The target is the MIP18 family-like domain-containing protein from Bifidobacterium gallicum.

Target sequence: MKAIDDIGRATAEDVKEALHQVIDPELGIDVVDLGLVYGIEIDELGRAILTMTLTTPACPLTDLIEDECATTLAGLVEEFRIDWTWTPRWTVNNITPEGREQLAAIGFNLDALPRY

Starting antibody Fv, with its heavy (H:) and light (L:) chains each numbered sequentially: VH: DVQLQESGPSLVKPSQTLSLTCSVTGDSIISQYWSWIRKFPGNRLEYMGYVNLIGGTYYNPSLKSRISITRDTSKNQYYLDLNSVTTEDTATYYCANLDLDYWGQGTLVTVSA VL: DIVLTQSPATLSVTPGNSVSLSCRASQSVSYRLHWYQQKSHESPRLLIKAVSERASGIPSRFSGSGSGTDFTLSINSVETEDFGMYFCQQSFSNPFTFGGGTKLEIK

Folding the sequences together gives this model.
Amino acid sequence: MKAIDDIGRATAEDVKEALHQVIDPELGIDVVDLGLVYGIEIDELGRAILTMTLTTPACPLTDLIEDECATTLAGLVEEFRIDWTWTPRWTVNNITPEGREQLAAIGFNLDALPRY
Amino acid sequence: DVQLQESGPSLVKPSQTLSLTCSVTGDSIISQYWSWIRKFPGNRLEYMGYVNLIGGTYYNPSLKSRISITRDTSKNQYYLDLNSVTTEDTATYYCANLDLDYWGQGTLVTVSA
Amino acid sequence: DIVLTQSPATLSVTPGNSVSLSCRASQSVSYRLHWYQQKSHESPRLLIKAVSERASGIPSRFSGSGSGTDFTLSINSVETEDFGMYFCQQSFSNPFTFGGGTKLEIK
Repeated sequence: MKAIDDIGRATAEDVKEALHQVIDPELGIDVVDLGLVYGIEIDELGRAILTMTLTTPACPLTDLIEDECATTLAGLVEEFRIDWTWTPRWTVNNITPEGREQLAAIGFNLDALPRY
Repeated sequence: DVQLQESGPSLVKPSQTLSLTCSVTGDSIISQYWSWIRKFPGNRLEYMGYVNLIGGTYYNPSLKSRISITRDTSKNQYYLDLNSVTTEDTATYYCANLDLDYWGQGTLVTVSA
Repeated sequence: DIVLTQSPATLSVTPGNSVSLSCRASQSVSYRLHWYQQKSHESPRLLIKAVSERASGIPSRFSGSGSGTDFTLSINSVETEDFGMYFCQQSFSNPFTFGGGTKLEIK
């Protein structure tokens, strides 16, 4: 059954754009520009399935991010679920050029940091 | 192959500041979050706090603003300062990353007059 | 703070037998529950992360299960190197907390 054509619902791209409103409170950068969103699928019932990670697996932000997603995606999707994954592990290379510009604007330039 | 090593005094007098250094090799301290943990006599572990990617910190409220975690990226080191210590702060202190899959060897700090 | 209660406090076992260690949380920690081993004079070593994922280099005789508030570490066919302390730890909410530990000792 294919009910998607009748709902006029948000696309994965619409959901991704909305997720720019969900801010990592540790770094002050949104989850998309930090590279924390690995995938977005809209199922046949208009439910969003978000594949996401954190800057470190032990970071205690999952409940907060889910709450922010619920607020942000209200009215945009019927329901959503976050499938948290740690594979592949997040690295600073996941940060988008836009995210790097935001970090540089507050004085943190990843390209200028010492190699170790 | 990340390695962590604590260093600092093994004996501190009450009311003084306990200061420890964690030296990190095999990775940059700016690529991860880094923690301090302590283990009291009797095997109770307490998570003390961390420093994040951009130098922000989180501290366990149980330490009541006595704690400070700082870093020196040029030395690839991060630090623990615990103010106004008492004998109840006697513990083995560990540095570790936030994921707690890399730990230092631990250093016993005794607080005694 | 989320309290993690481990039981039993001490578990005596003959090598070759299997054991289960319990960790119960005072509120749901979802799947952000981890297990550590600490032998005498050593640092803690991560065994199991996220309930059931073995850390690198951990033998398959270690396994984890559970969800929400009730978690189990299982050691199938205990070996002599397995004796020591075992701790659970939650990373769901700050501050992170540890259980009080289970001592695994030779019977």

The structures and binding effects that follow, however plausible, are computed predictions and have not been measured.

The first trial puts asparagine in place of H:Tyr50, a CDR-H2 residue that hydrogen-bonds to the target's Glu26 and rests against it. How does this variant stack up on predicted binding against the parent, the best design so far? It falls behind, and no reliable pose emerges. Asparagine can also donate a hydrogen bond, but it is probably too short to reach the carboxylate, and it has no ring to cover the glutamate.

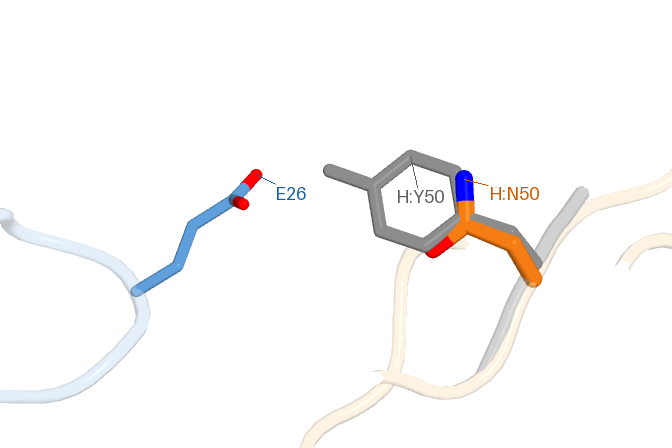
Asparagine in place of H:Tyr50 near target Glu26, with the old side chain gray, the new one orange and the target's residues blue. Each close-up shows one of several predicted models, with close polar atoms joined by dashes; only those that persist from model to model count as bonds in the text.

In CDR-H1, H:Tyr33 hydrogen-bonds to target Thr55 and lies against Thr55 and Thr56. Is predicted binding lost with phenylalanine in its place? No, it is preserved, though without a gain to displace the parent. The hydrogen bond goes, while the ring contacts target Glu26 and Thr56. This suggests that the ring matters more here than the hydroxyl.

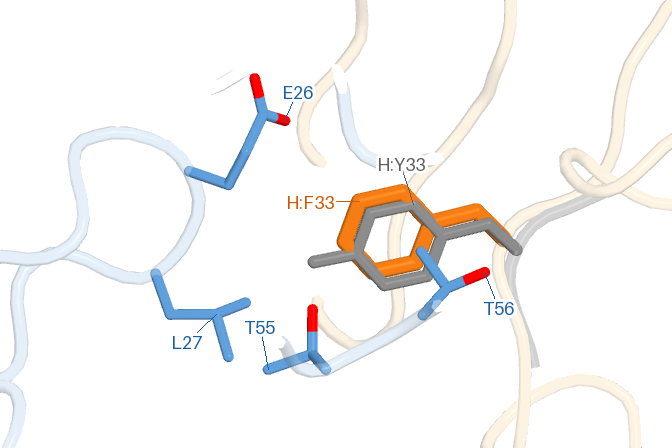
Phenylalanine in place of H:Tyr33, with target Glu26, Leu27, Thr55 and Thr56.

L:Arg32, in CDR-L1, hydrogen-bonds to the backbone of target Pro57, Ala58 and Cys59. Is leucine in its place bad news for modelled binding? No, it is good news, and this variant becomes the parent. The leucine settles against target Pro57 and Trp86, and the pose shifts. H:Ile30 gains contact with target Leu110, H:Asn52 with Leu27 and H:Asp99 with Arg89. Meanwhile H:Asn52 loses its hydrogen bonds to target Glu26, and H:Leu53 leaves Leu27. A nonpolar side chain plausibly suits the proline and indole rings better than a charged one, although the rearrangement may share the credit.

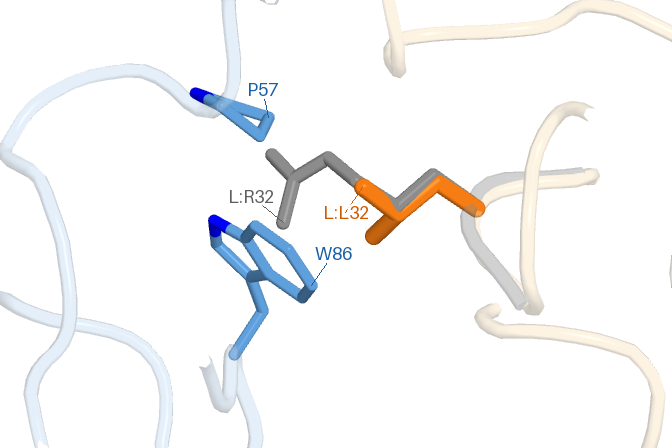
Leucine in place of L:Arg32, with target Pro57 and Trp86 and the old binder laid onto the new pose.

The next trial puts valine in place of L:Leu32, the residue lying against target Pro57 and Trp86. Would you keep this variant or drop it? Drop it, because predicted binding suffers badly and the complex cannot be modelled with confidence. Valine is also nonpolar, but it is shorter and branches next to the backbone, so it probably cannot span the distance to those rings.

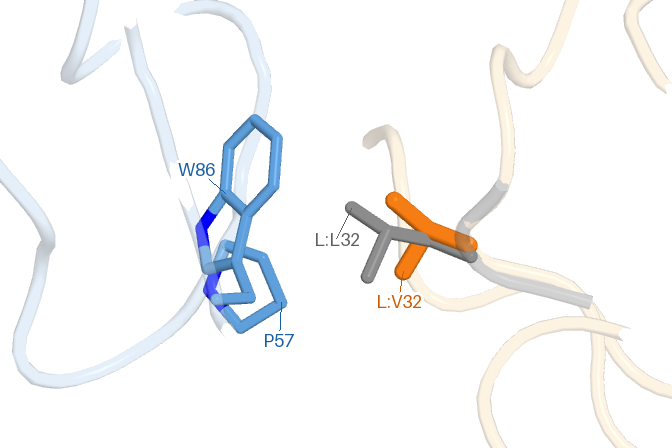
Valine in place of L:Leu32, with target Pro57 and Trp86 and the variant laid onto the parent's pose.

H:Asp99, in CDR-H3, touches target Arg89 and forms a salt bridge with it. With tryptophan in its place, how does computed binding compare with the parent's? It is far ahead, and the mutation is carried forward. The indole contacts target Pro57, Trp86 and Arg89 together. A broad aromatic face can bury nonpolar surface while lying alongside an arginine, which apparently outweighs the lost salt bridge.

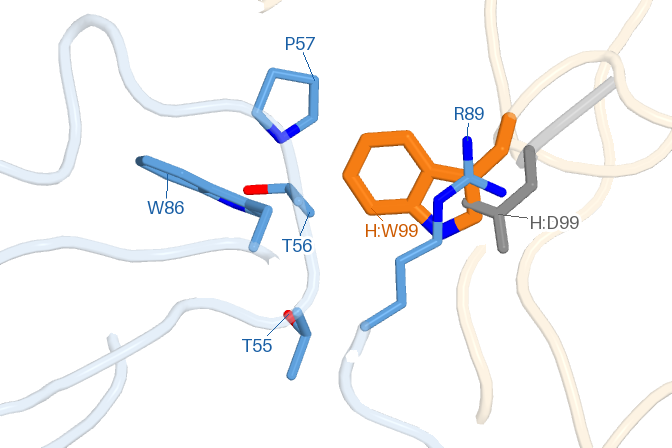
Tryptophan in place of H:Asp99, with target Thr55, Thr56, Pro57, Trp86 and Arg89.

Back in CDR-L1, L:Tyr31 hydrogen-bonds to the backbone of target Trp86. Is binding lost with phenylalanine in its place? Yes, it is predicted to decline, so the tyrosine stays. Phenylalanine touches Trp86 but has no hydroxyl to offer its backbone. That bond seems to matter, even though the same substitution was tolerated at H:Tyr33.

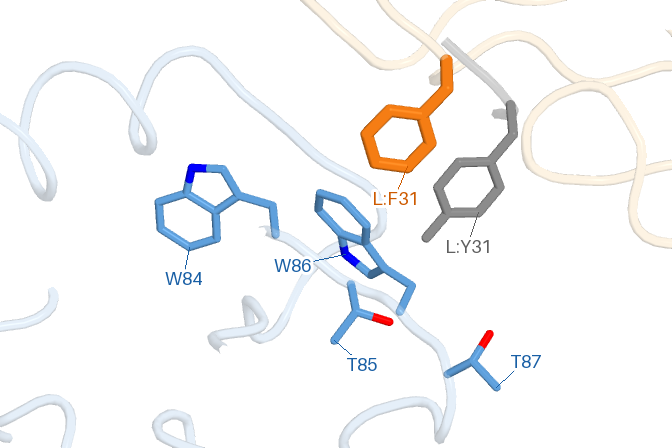
Phenylalanine in place of L:Tyr31, with target Trp84, Thr85, Trp86 and Thr87.

In the current parent, H:Tyr33 hydrogen-bonds to target Glu26 and Thr55 and sits against Thr55 and Thr56. Is glutamate in its place bad news for binding? Yes, the prediction is very bad news, and it yields no trustworthy pose. The mutation removes the ring and would bring a negative charge close to target Glu26, so lost packing and repulsion may both contribute.

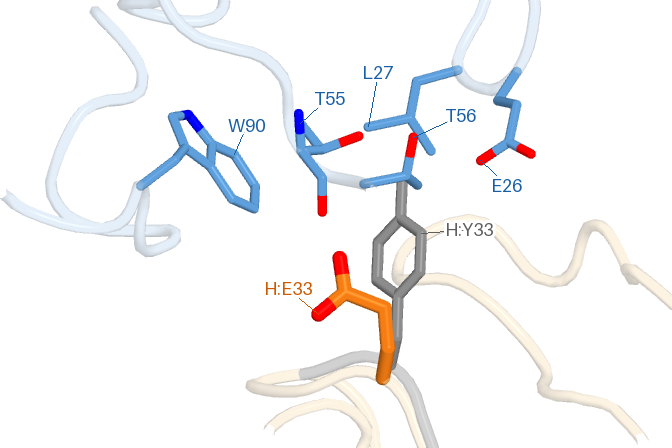
Glutamate in place of H:Tyr33, with target Glu26, Leu27, Thr55, Thr56 and Trp90 and the variant laid onto the parent's pose.

H:Asn52, in CDR-H2, now only grazes target Glu26 and Leu27. Would you keep a variant with arginine in its place? No, drop it, since expected binding suffers greatly and the binder's placement becomes uncertain. A positive charge near a glutamate looks attractive, and the asparagine's faint contacts do not explain the loss. Arginine may not fit, or the asparagine may help shape its loop.

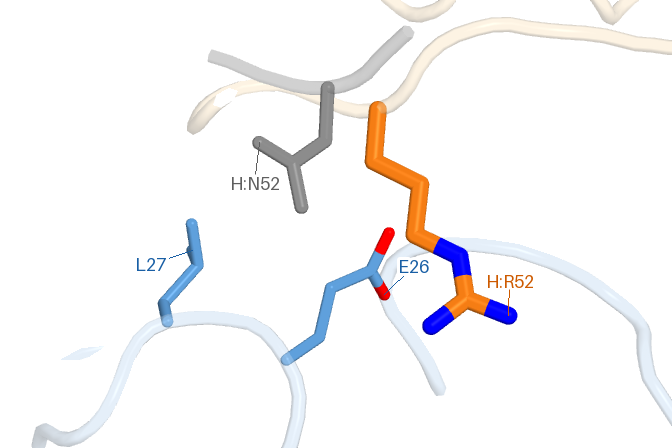
Arginine in place of H:Asn52, with target Glu26 and Leu27.

H:Trp99 lies against target Pro57, Trp86 and Arg89. How does a variant with alanine in its place stack up against the parent? It is far behind in predicted binding, with no dependable model of the complex. A methyl group cannot cover what the indole covered, which suggests that the tryptophan supplies useful surface of its own, beyond removing the earlier aspartate's charge.

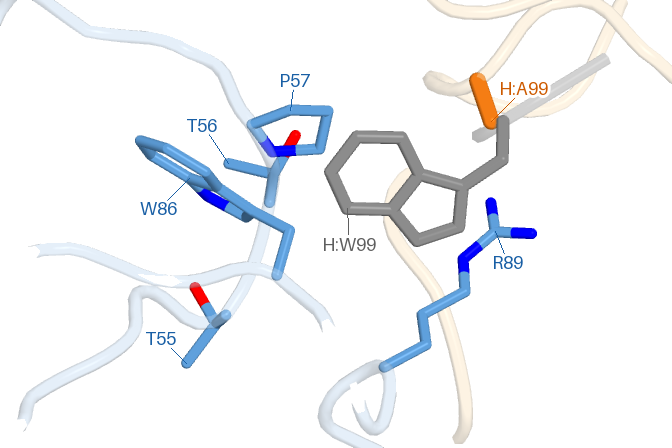
Alanine in place of H:Trp99, with target Thr55, Thr56, Pro57, Trp86 and Arg89.

L:Ser91, in CDR-L3, makes only glancing contact with target Pro57 and Ala58. Is modelled binding lost with tyrosine in its place? No, it holds about steady, and the parent is unchanged. The ring rests on Pro57, so there appears to be room for it, but the added contact brings no clear benefit.

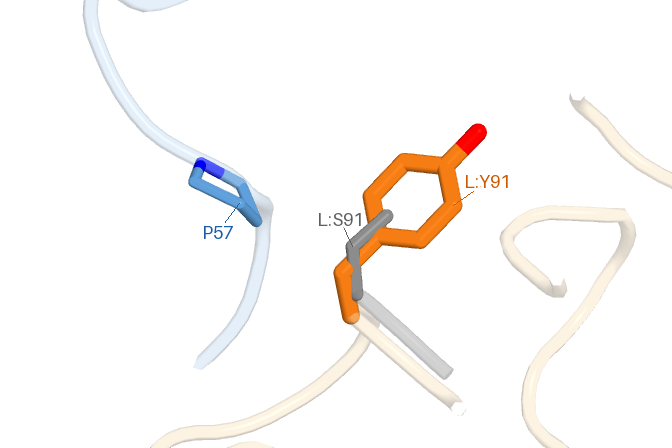
Tyrosine in place of L:Ser91, with target Pro57.

H:Gly26, in CDR-H1, forms a backbone-to-backbone hydrogen bond with Tyr116, the last residue of the target chain. Is proline in its place bad news for binding? No, the prediction is good news, and this variant takes over as the parent. The hydrogen bond survives, and the proline ring contacts target Arg115. On either side, H:Thr25 now touches target Tyr116 and H:Asp27 forms a salt bridge with Arg115. Proline restricts the backbone, so it may hold this stretch in a shape that suits the target's tail.

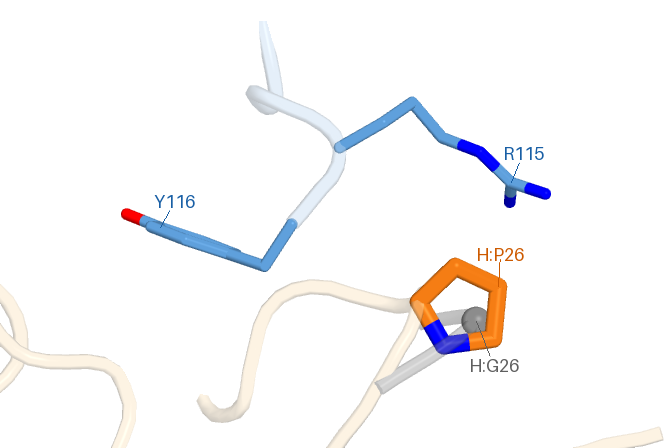
Proline in place of H:Gly26, with target Arg115 and Tyr116.

The next trial restores aspartate in place of H:Trp99, which still contacts target Pro57, Trp86 and Arg89. Would you keep this variant or drop it? Drop it, as computed binding suffers heavily. The salt bridge to Arg89 returns, but this position no longer reaches Pro57 or Trp86. H:Tyr33 also loses its bond to target Glu26, H:Leu53 leaves Trp90, and L:Phe96 moves from Pro57 to Ala58, while L:Tyr31 gains packing against Trp86. Together with the alanine result, this points to broad coverage being worth more here than charge pairing.

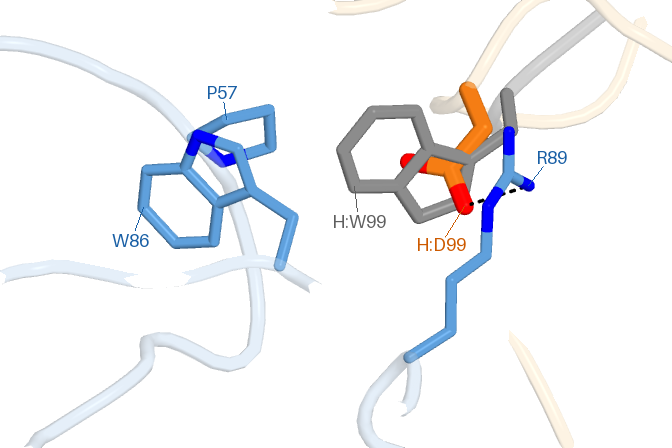
Aspartate in place of H:Trp99, with target Pro57, Trp86 and Arg89.

Next door in CDR-H3, H:Leu98 rests on target Thr56. With proline in its place, where does the variant stand on predicted binding? It stands far behind the parent. Proline only skims target Thr56 and Pro57, and L:Phe92 loses its backbone hydrogen bond with Cys59. New contacts from H:Tyr50 and L:Asn94 to target Ala58, and from H:Ile54 to Ile106, do not compensate. The leucine's nonpolar reach probably helps seat this target loop, and proline may also distort CDR-H3.

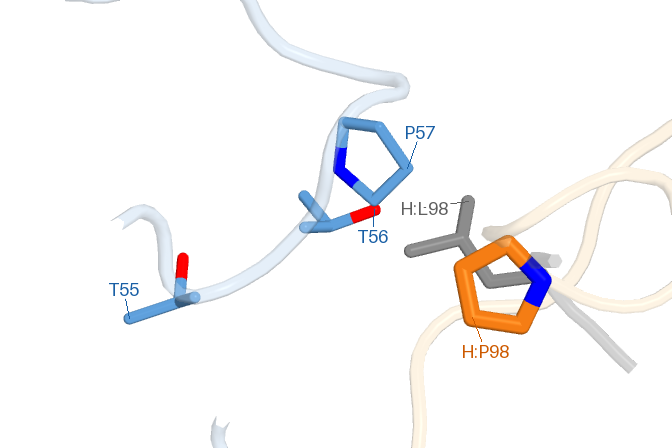
Proline in place of H:Leu98, with target Thr55, Thr56 and Pro57.

L:Ser91 lightly brushes target Pro57 in the present parent. Is binding lost with leucine in its place? No, it is expected to stay about the same, and the serine is retained. The leucine lies against Pro57, while H:Leu98 gains contact with Pro57 and L:Phe96 with Ala58. As with tyrosine, more contact does not bring a better prediction, so this position seems permissive.

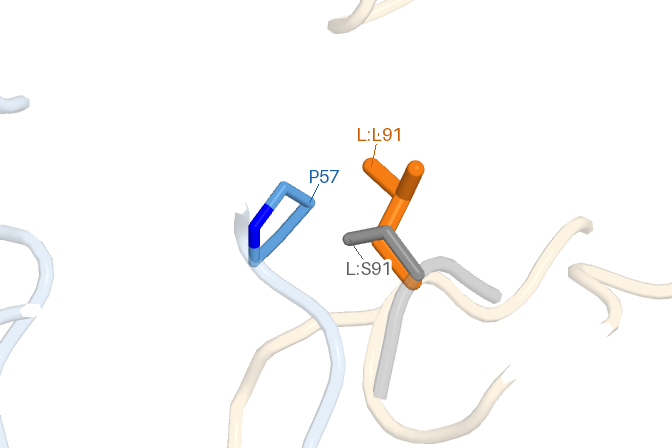
Leucine in place of L:Ser91, with target Pro57.

H:Asn52 remains at the very edge of contact with target Glu26 and Leu27. Is threonine in its place bad news for modelled binding? Yes, very bad, and no convincing pose is found. Threonine is small and polar, so excess length cannot explain both this result and the one with arginine. The contacts give no answer, but a role for asparagine in shaping CDR-H2 would fit both.

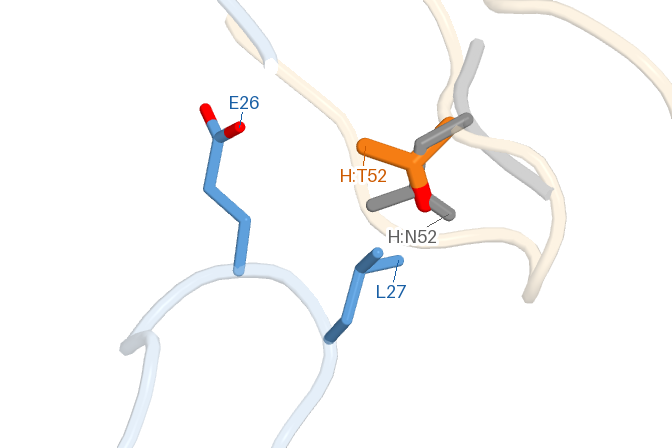
Threonine in place of H:Asn52, with target Glu26 and Leu27.

Another trial puts asparagine in place of H:Tyr33, which hydrogen-bonds to target Glu26 and Thr55 and covers Thr55 and Thr56. Would you keep this one or drop it? Drop it, because predicted binding falls sharply. Asparagine scarcely reaches the threonines and makes neither hydrogen bond, and a new contact between L:Tyr31 and target Trp86 does not make up for that. Since phenylalanine was tolerated and neither glutamate nor asparagine is, the aromatic ring looks like the essential feature.

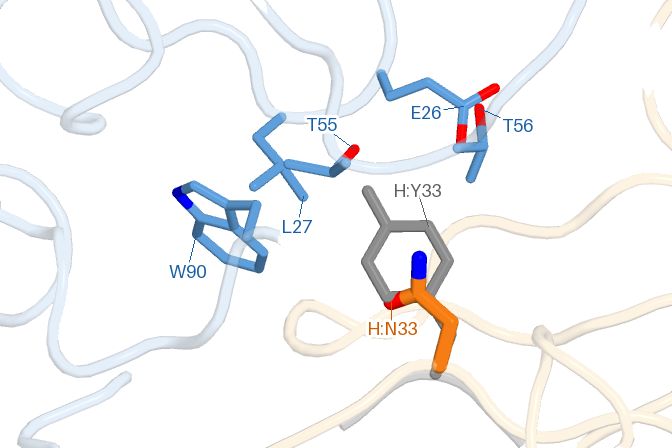
Asparagine in place of H:Tyr33, with target Glu26, Leu27, Thr55, Thr56 and Trp90.

H:Leu98 sits against target Thr56. How does a variant with aspartate in its place compare with the parent? It is far behind in computed binding. Aspartate hardly meets Thr56, and the backbone bond between L:Phe92 and target Cys59 is lost, while H:Tyr50, L:Asn94 and L:Phe96 gain contacts with Ala58. Proline caused much the same rearrangement, which suggests that the shared problem is losing the leucine's packing.

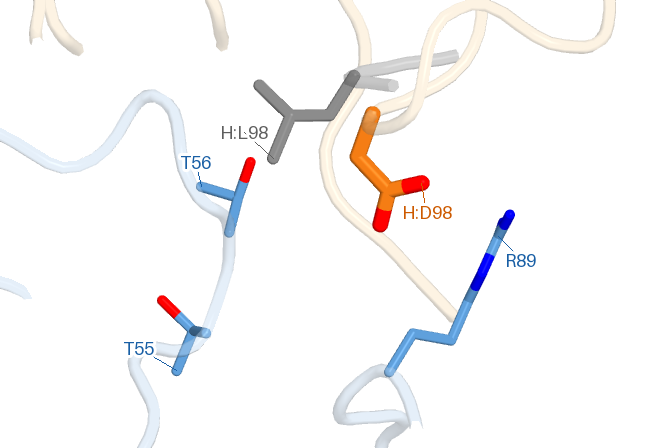
Aspartate in place of H:Leu98, with target Thr55, Thr56 and Arg89.

The best design overall carries leucine in place of L:Arg32, tryptophan in place of H:Asp99 and proline in place of H:Gly26. It is predicted to bind far better than the starting design, and its interface is modelled with confidence.

Final sequence: VH: DVQLQESGPSLVKPSQTLSLTCSVTPDSIISQYWSWIRKFPGNRLEYMGYVNLIGGTYYNPSLKSRISITRDTSKNQYYLDLNSVTTEDTATYYCANLWLDYWGQGTLVTVSA VL: DIVLTQSPATLSVTPGNSVSLSCRASQSVSYLLHWYQQKSHESPRLLIKAVSERASGIPSRFSGSGSGTDFTLSINSVETEDFGMYFCQQSFSNPFTFGGGTKLEIK

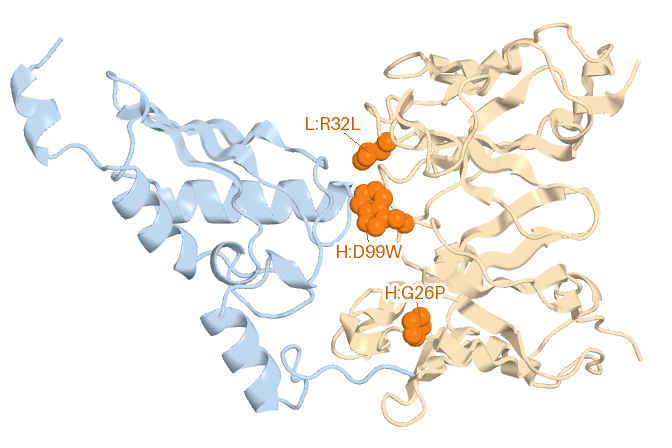
The whole final complex, with the target pale blue, the binder pale orange and the side chains that differ from the start as orange spheres.

Against this target, the predictions favor broad nonpolar coverage of Pro57, Trp86 and Arg89, supplied by a large aromatic at H:99 and a side chain with leucine's reach at L:32. Around target Glu26, Thr55 and Thr56, they favor an aromatic ring at H:33, tyrosine at H:50 and leucine at H:98. They also favor keeping the hydroxyl of L:Tyr31, and keeping H:Asn52 despite its slight contact. Proline at H:26 suits the target's tail at Arg115 and Tyr116, while L:91 accepts serine, tyrosine or leucine about equally.

The final model also sets H:Ile30, H:Leu53 and H:Ile54 against a nonpolar surface formed by target Leu27, Trp90, Val92, Phe108, Leu110 and Leu113, though no trial mutates them. The predictions argue against shortening the main packing side chains, against acidic residues at H:33, H:98 or H:99, and against trading the tryptophan's coverage for a salt bridge.